Designing a Minibinder for a Cellobiose-Specific IIA Component

A helical surface that mixes hydrophobic side chains with charged ones poses a chemical problem: a binder must cover the nonpolar parts without taking water from charges it cannot pair. Our target, the PTS system cellobiose-specific IIA component from Bacillota, presents such a surface. Nothing here comes from experiment; all structures and outcomes are computational predictions.

The target sequence is: MEGLELVSFQIISSAGGARSKYIEAIQEAKQGNFEAADAAIKEGQEMFQNAHKAHASLIQEEAGGKSVNITLLLMHAEDQLMACDSFLVIANEFIDVYKNIK

The starting minibinder, 94 residues long, is: MTVEEFDKLSDETMEFIKDDDADLEDAEEYIIEKGPNYDEVDVLILLSQFADAFELFDIFPGDVSEEIFEKLFELFIQLRREHYKKISLLRKLQ

This is the structural model for those sequences.
Amino acid sequence: MEGLELVSFQIISSAGGARSKYIEAIQEAKQGNFEAADAAIKEGQEMFQNAHKAHASLIQEEAGGKSVNITLLLMHAEDQLMACDSFLVIANEFIDVYKNIK
Amino acid sequence: MTVEEFDKLSDETMEFIKDDDADLEDAEEYIIEKGPNYDEVDVLILLSQFADAFELFDIFPGDVSEEIFEKLFELFIQLRREHYKKISLLRKLQ
């Protein structure tokens, strides 16, 4: 697997894991399980850290003068990495909503 | 596609969804029909952002008011639009 493809798949995989955990957090909050919701948020943030580290290594290669080709795979990975922040914001809002009606 | 064109199509799609009680397939058709004038990659990014929104918000039907649901859906899409600005800049560096 080529370096750029490997980094892109690492980003996609870790970002996907993070968003799945944020969705789990909302589902736990819906059930009234706020401790489990908080744990799922923390797990998602850990998986996001892995995606962010993979993305940072790609930025480091560009700063070192290496050329990085933009591909559909890389653009998708970038979009998915940034999507994690949006999922987290919405997850926290839903958790707050469920706390106020429970 | 410029950031302004992306934002405009995103806004139009949001209005279409709200006005027509559109589901994901309807929203996808709307974006694709508008999309032939734009770069395929940009259209696919916009489709992905709305697909993500529908996936997320399909989990929570009926538990919150329609007003809260609409506001959070709009917030999610607005946050994703800011991500597109960064992606667009990265593309221009090539």

The binder uses its third and fourth helices and adjoining loops to cover the target's Phe87, Ile90 and Phe94, along with a second patch where the target's Met75 and Met82 flank acidic Glu78 and Asp79. Each round makes one change to the incumbent, the best design so far.

Round 1 tries L90A in the binder's fourth helix, where Leu90 rests against the target's Glu78. The variant is superior by the score and becomes the incumbent. Alanine makes no lasting contact, but binder Ile45 now meets target His76 and Asp79, and binder Tyr84 meets target Met75. Removing bulk may let the helices settle more favorably.

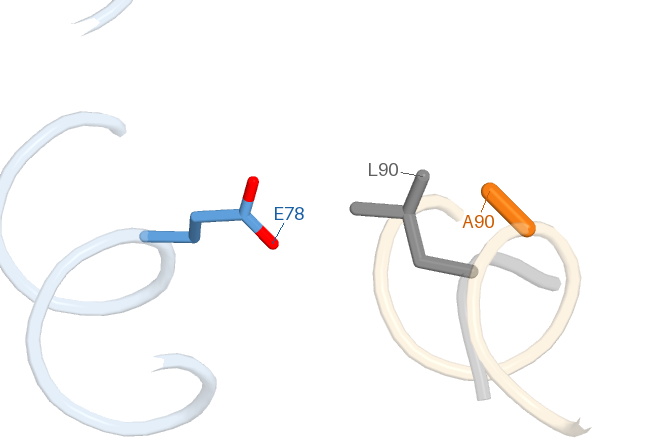
L90A near target Glu78, with the old side chain gray, the new one orange and target residues blue. Only one of the repeated predictions is pictured each time, with dashes for its possible hydrogen bonds; some don't hold up in repeat predictions, and the text doesn't count them.

Round 2 makes R91K in the same helix. Binder Arg91 forms salt bridges with target Glu62 and Glu78 and touches target Ile70 and Met75. By the score, lysine is inferior, so arginine stays. Of those contacts only Met75 remains. The charge is unchanged, which suggests that arginine's reach and broad guanidinium group matter.

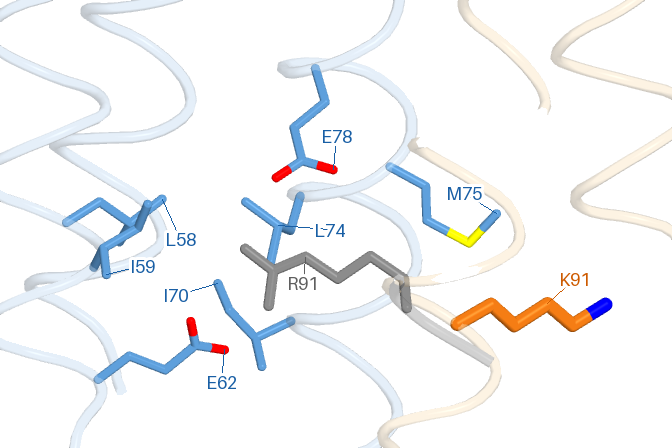
R91K among target Glu62, Ile70, Met75 and Glu78.

In round 3, L56I alters a third-helix leucine lying against target Phe87 and Ile90. This change is inferior and is dropped. Isoleucine keeps both partners and adds target Ile26, but binder Ile59 loses target Ile23. Branching nearer the backbone may disturb neighboring packing.

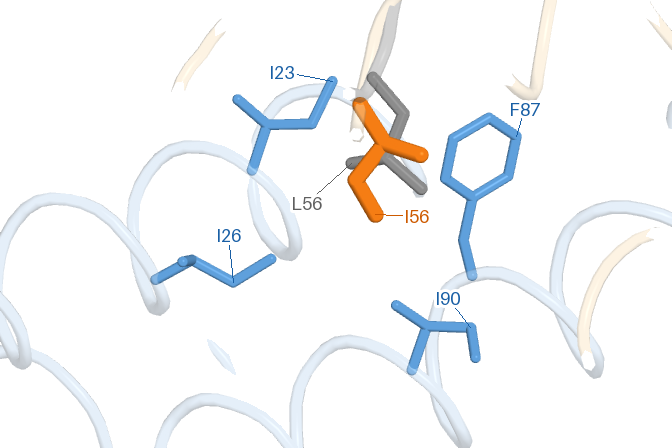
L56I with target Ile23, Ile26, Phe87 and Ile90.

Round 4 tests Q49W in the third helix, where the glutamine hydrogen-bonds to target Asp79. The result is far inferior by the score, and glutamine remains. Tryptophan also bonds to Asp79, but binder Tyr84 and Ile87 both lose target Met75. The large ring probably fits poorly here.

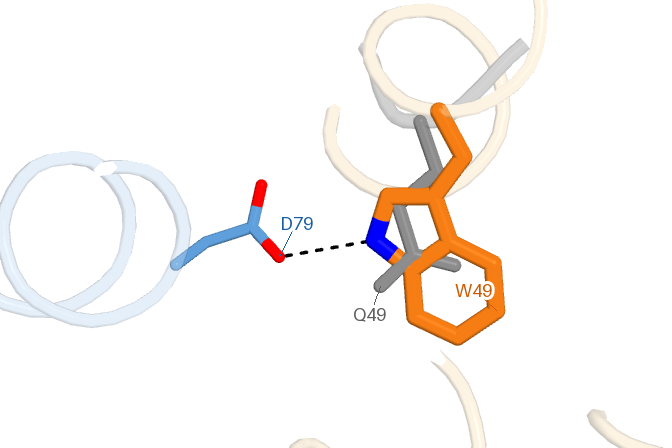
Q49W beside target Asp79.

Round 5 introduces L72E in the fourth helix. Binder Leu72 nestles against target Ile90, Glu93 and Phe94. The variant proves inferior and is set aside. Glutamate loses Ile90 and brings its negative charge close to Glu93, so repulsion and reduced hydrophobic packing are both plausible costs.

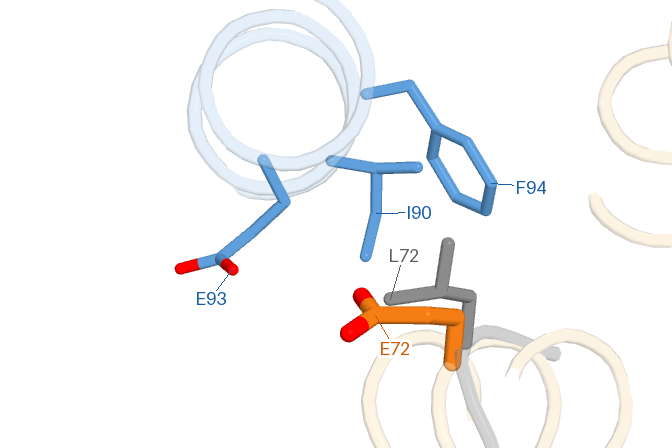
L72E with target Ile90, Glu93 and Phe94.

Round 6 makes Y84L, replacing a fourth-helix tyrosine that lies on target Met75 and Asp79. Leucine is far inferior by the score and is discarded. The prediction yields no reliable placement of the binder, so its new contacts cannot be read. Loss of the tyrosine's packing is only a tentative explanation.

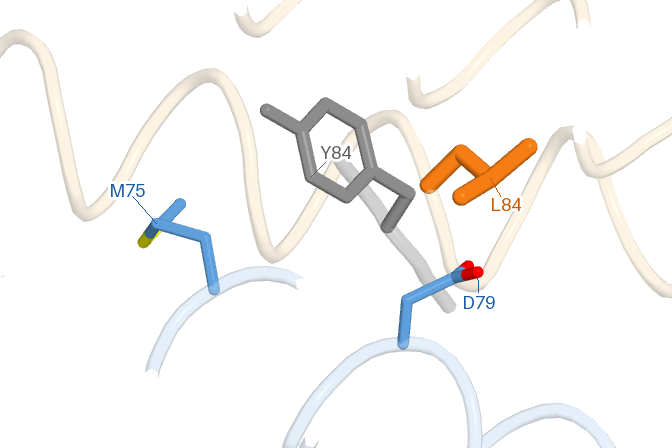
Y84L near target Met75 and Asp79.

In round 7 the change is H83Y. This fourth-helix histidine touches target Met82 and hydrogen-bonds to its backbone. The score marks tyrosine as inferior, and histidine is kept. Tyrosine still touches Met82 but lacks the hydrogen bond, and binder Ile87 loses target Met75. The smaller ring likely places its polar atom better.

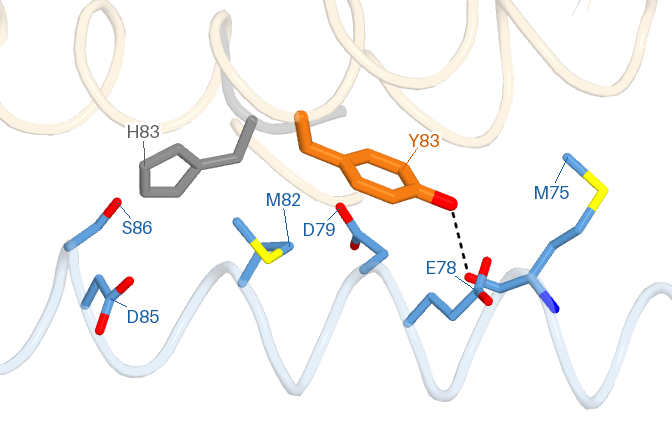
H83Y with target Met82 and nearby Met75, Asp79 and Ser86.

Round 8 returns to binder Leu56, on target Phe87 and Ile90, with L56Y. It is inferior to the incumbent, which stands. Tyrosine adds target Arg19, Ile23 and Ile26 and a hydrogen bond to the Phe87 backbone. However, binder Ile45 loses target His76 and Asp79, and binder Asp63 loses target Tyr98. As with isoleucine, local gains seem to compromise the fit elsewhere.

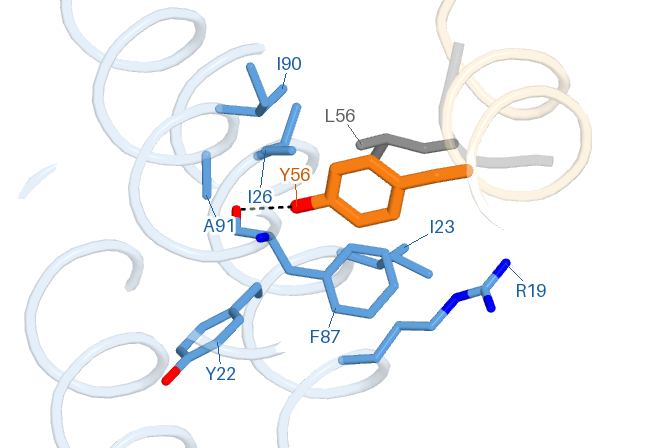
L56Y among target Arg19, Ile23, Ile26, Phe87 and Ile90.

Round 9 tries S48G at a third-helix serine that only grazes target His76, Asp79 and Gln80. Glycine is inferior by the score, so serine stays. The new residue has no stable contact, and binder Gln49 loses its hydrogen bond to target Asp79. Glycine's flexibility may loosen this stretch of helix.

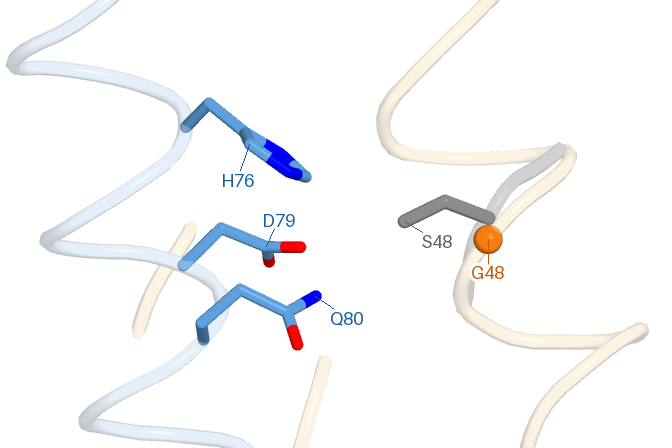
S48G facing target His76, Asp79 and Gln80.

Round 10 applies Q49R to the glutamine that hydrogen-bonds to target Asp79. This variant is far inferior and is rejected. Arginine forms a salt bridge with Asp79, yet binder Ile45 loses target His76 and Asp79, and binder Leu44 loses target Leu72. Together with tryptophan, this suggests that a larger side chain is hard to accommodate, even with a complementary charge.

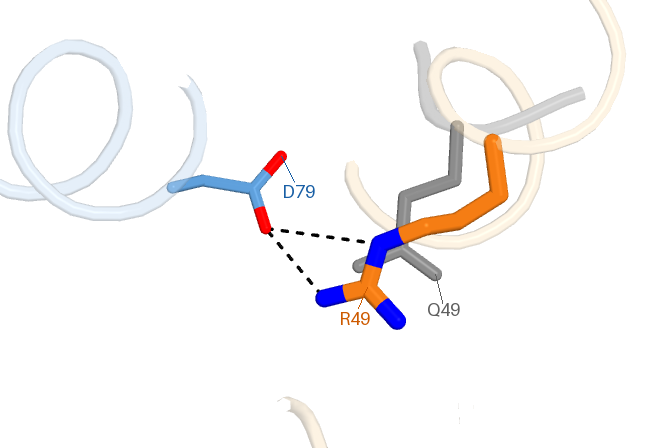
Q49R beside target Asp79.

Round 11 tests L72I at the binder leucine touching target Ile90, Glu93 and Phe94. By the score the isomer is far inferior, and leucine is retained. Isoleucine keeps Ile90 and Phe94 but loses Glu93, while binder Phe57 loses target Ile90. Shape appears to matter as well as hydrophobicity, though the contacts do not explain why this fares worse than glutamate.

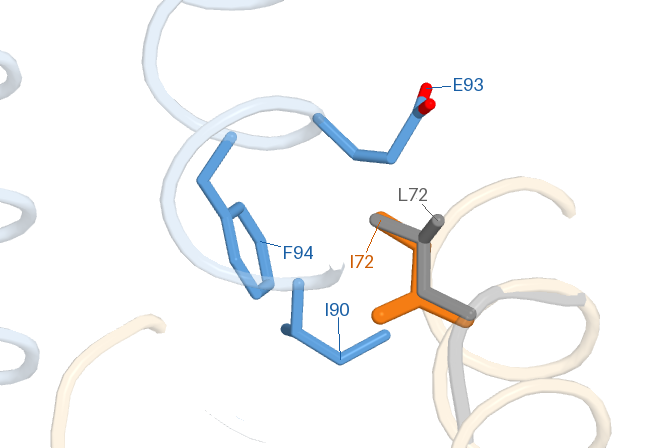
L72I with target Ile90, Glu93 and Phe94.

Round 12 makes D52E in the third helix. The aspartate has three target partners: a salt bridge to Arg19, a hydrogen bond to Gln80 and packing against Phe87. Glutamate comes out far inferior and is not adopted. It keeps Arg19 and Phe87, loses Gln80 and approaches the target's negative Asp79. One extra methylene probably misplaces the carboxylate.

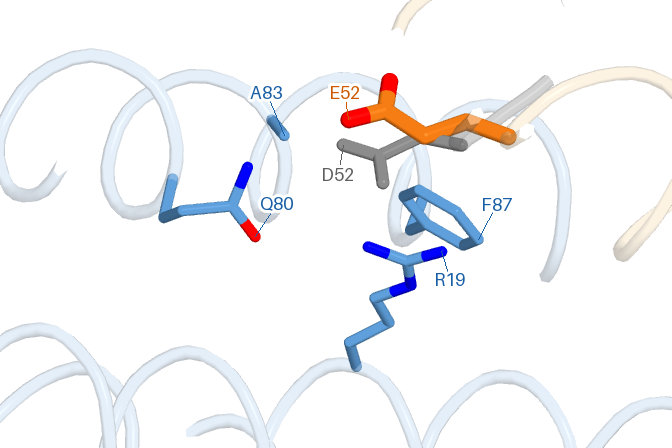
D52E among target Arg19, Gln80, Ala83 and Phe87.

In round 13, D63L replaces a loop aspartate that touches target Tyr98 in the incumbent. The change is far inferior by the score, so aspartate remains. Leucine also touches Tyr98, while binder Ile45 and Tyr84 lose contacts elsewhere. The local packing explains little, but leucine cannot form the salt bridge to target Lys30 seen in the starting design.

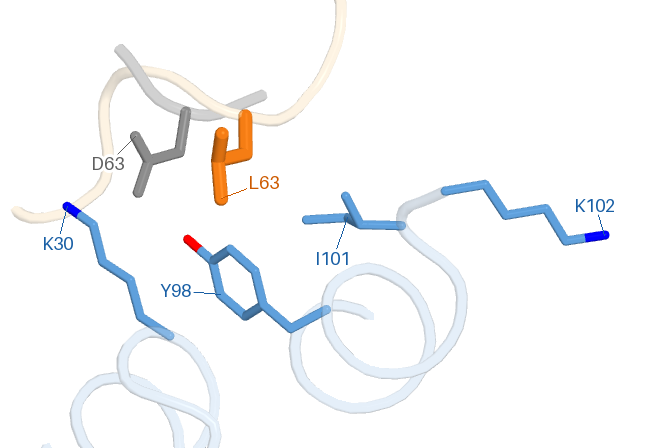
D63L near target Lys30, Tyr98, Ile101 and Lys102.

Round 14 revisits binder Tyr84, on target Met75 and Asp79, with Y84F. Phenylalanine is inferior, and tyrosine stays. The ring no longer holds a consistent contact, and binder Ile45 and Ile87 also lose packing. Since only the hydroxyl is removed, it may help position the ring, although no hydrogen bond to the target is seen.

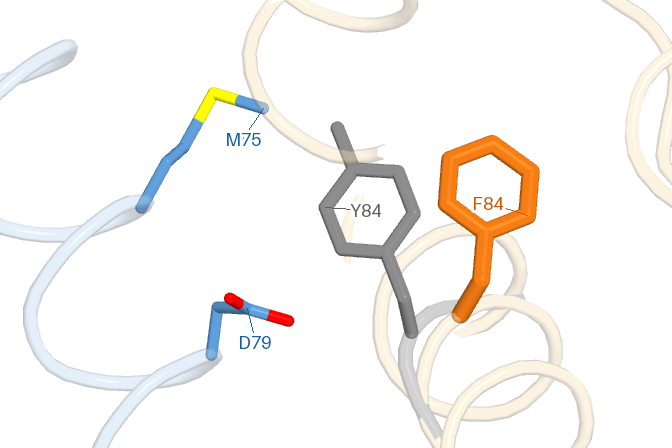
Y84F near target Met75 and Asp79.

Round 15 tries I59Q in the third helix, where the isoleucine leans on target Ile23. Glutamine is superior by the score and joins L90A in the incumbent. It trades that contact for a hydrogen bond to target Gln27, with no losses elsewhere. A paired amide likely suits this position near the helix end.

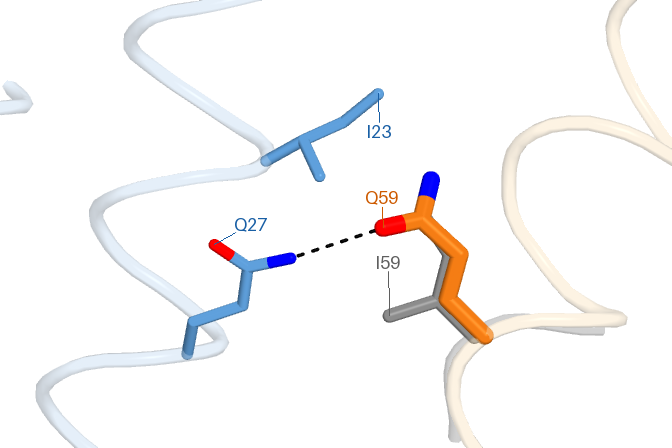
I59Q with target Ile23 and Gln27.

Round 16 makes K86T at a fourth-helix lysine with no persistent target contact in the incumbent. The variant is far inferior by the score and is dropped. Threonine touches target Met82, but binder Ile45 loses target His76 and Asp79, and binder Tyr84 loses target Met75. Threonine's weaker preference for helices may be responsible.

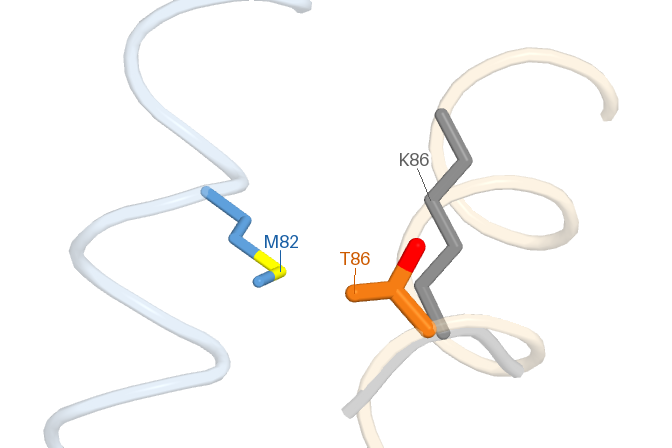
K86T beside target Met82.

The best design carries L90A and I59Q. It is far superior to the start by the score, and its interface is predicted with confidence.

Its sequence is: MTVEEFDKLSDETMEFIKDDDADLEDAEEYIIEKGPNYDEVDVLILLSQFADAFELFDQFPGDVSEEIFEKLFELFIQLRREHYKKISLARKLQ

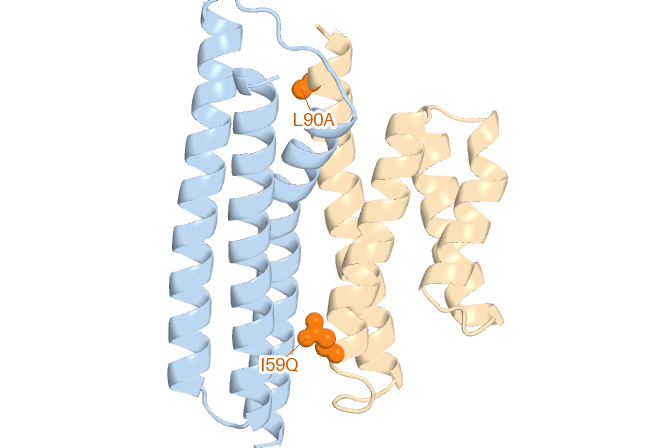
The final complex, with the target pale blue, the binder pale orange and the side chains changed by L90A and I59Q as orange spheres.

For this target, the predictions favor a hydrophobic core of binder Leu56, Phe57, Leu72 and Phe76 over target Phe87, Ile90 and Phe94, with leucine preferred at both positions tested. They also favor binder Ile45, Tyr84 and Ile87 against target Met75 and Asp79. Among polar pairs, they favor binder Gln49 with target Asp79, binder Asp52 with target Arg19 and Gln80, binder Gln59 with target Gln27, binder Asp63 with target Lys30 and Tyr98, binder His83 with the target's Met82 backbone, and binder Arg91 with target Glu62 and Glu78. At binder position 90, a small alanine is preferred to leucine.

On the binder, the predictions argue against larger side chains at 49, 52, 56 and 83, an acid at 72, leucine at 63, glycine at 48, lysine at 91, loss of tyrosine at 84, and beta-branched residues at 56, 72 and 86. They favor preserving the fit of the whole interface over adding a contact at one spot.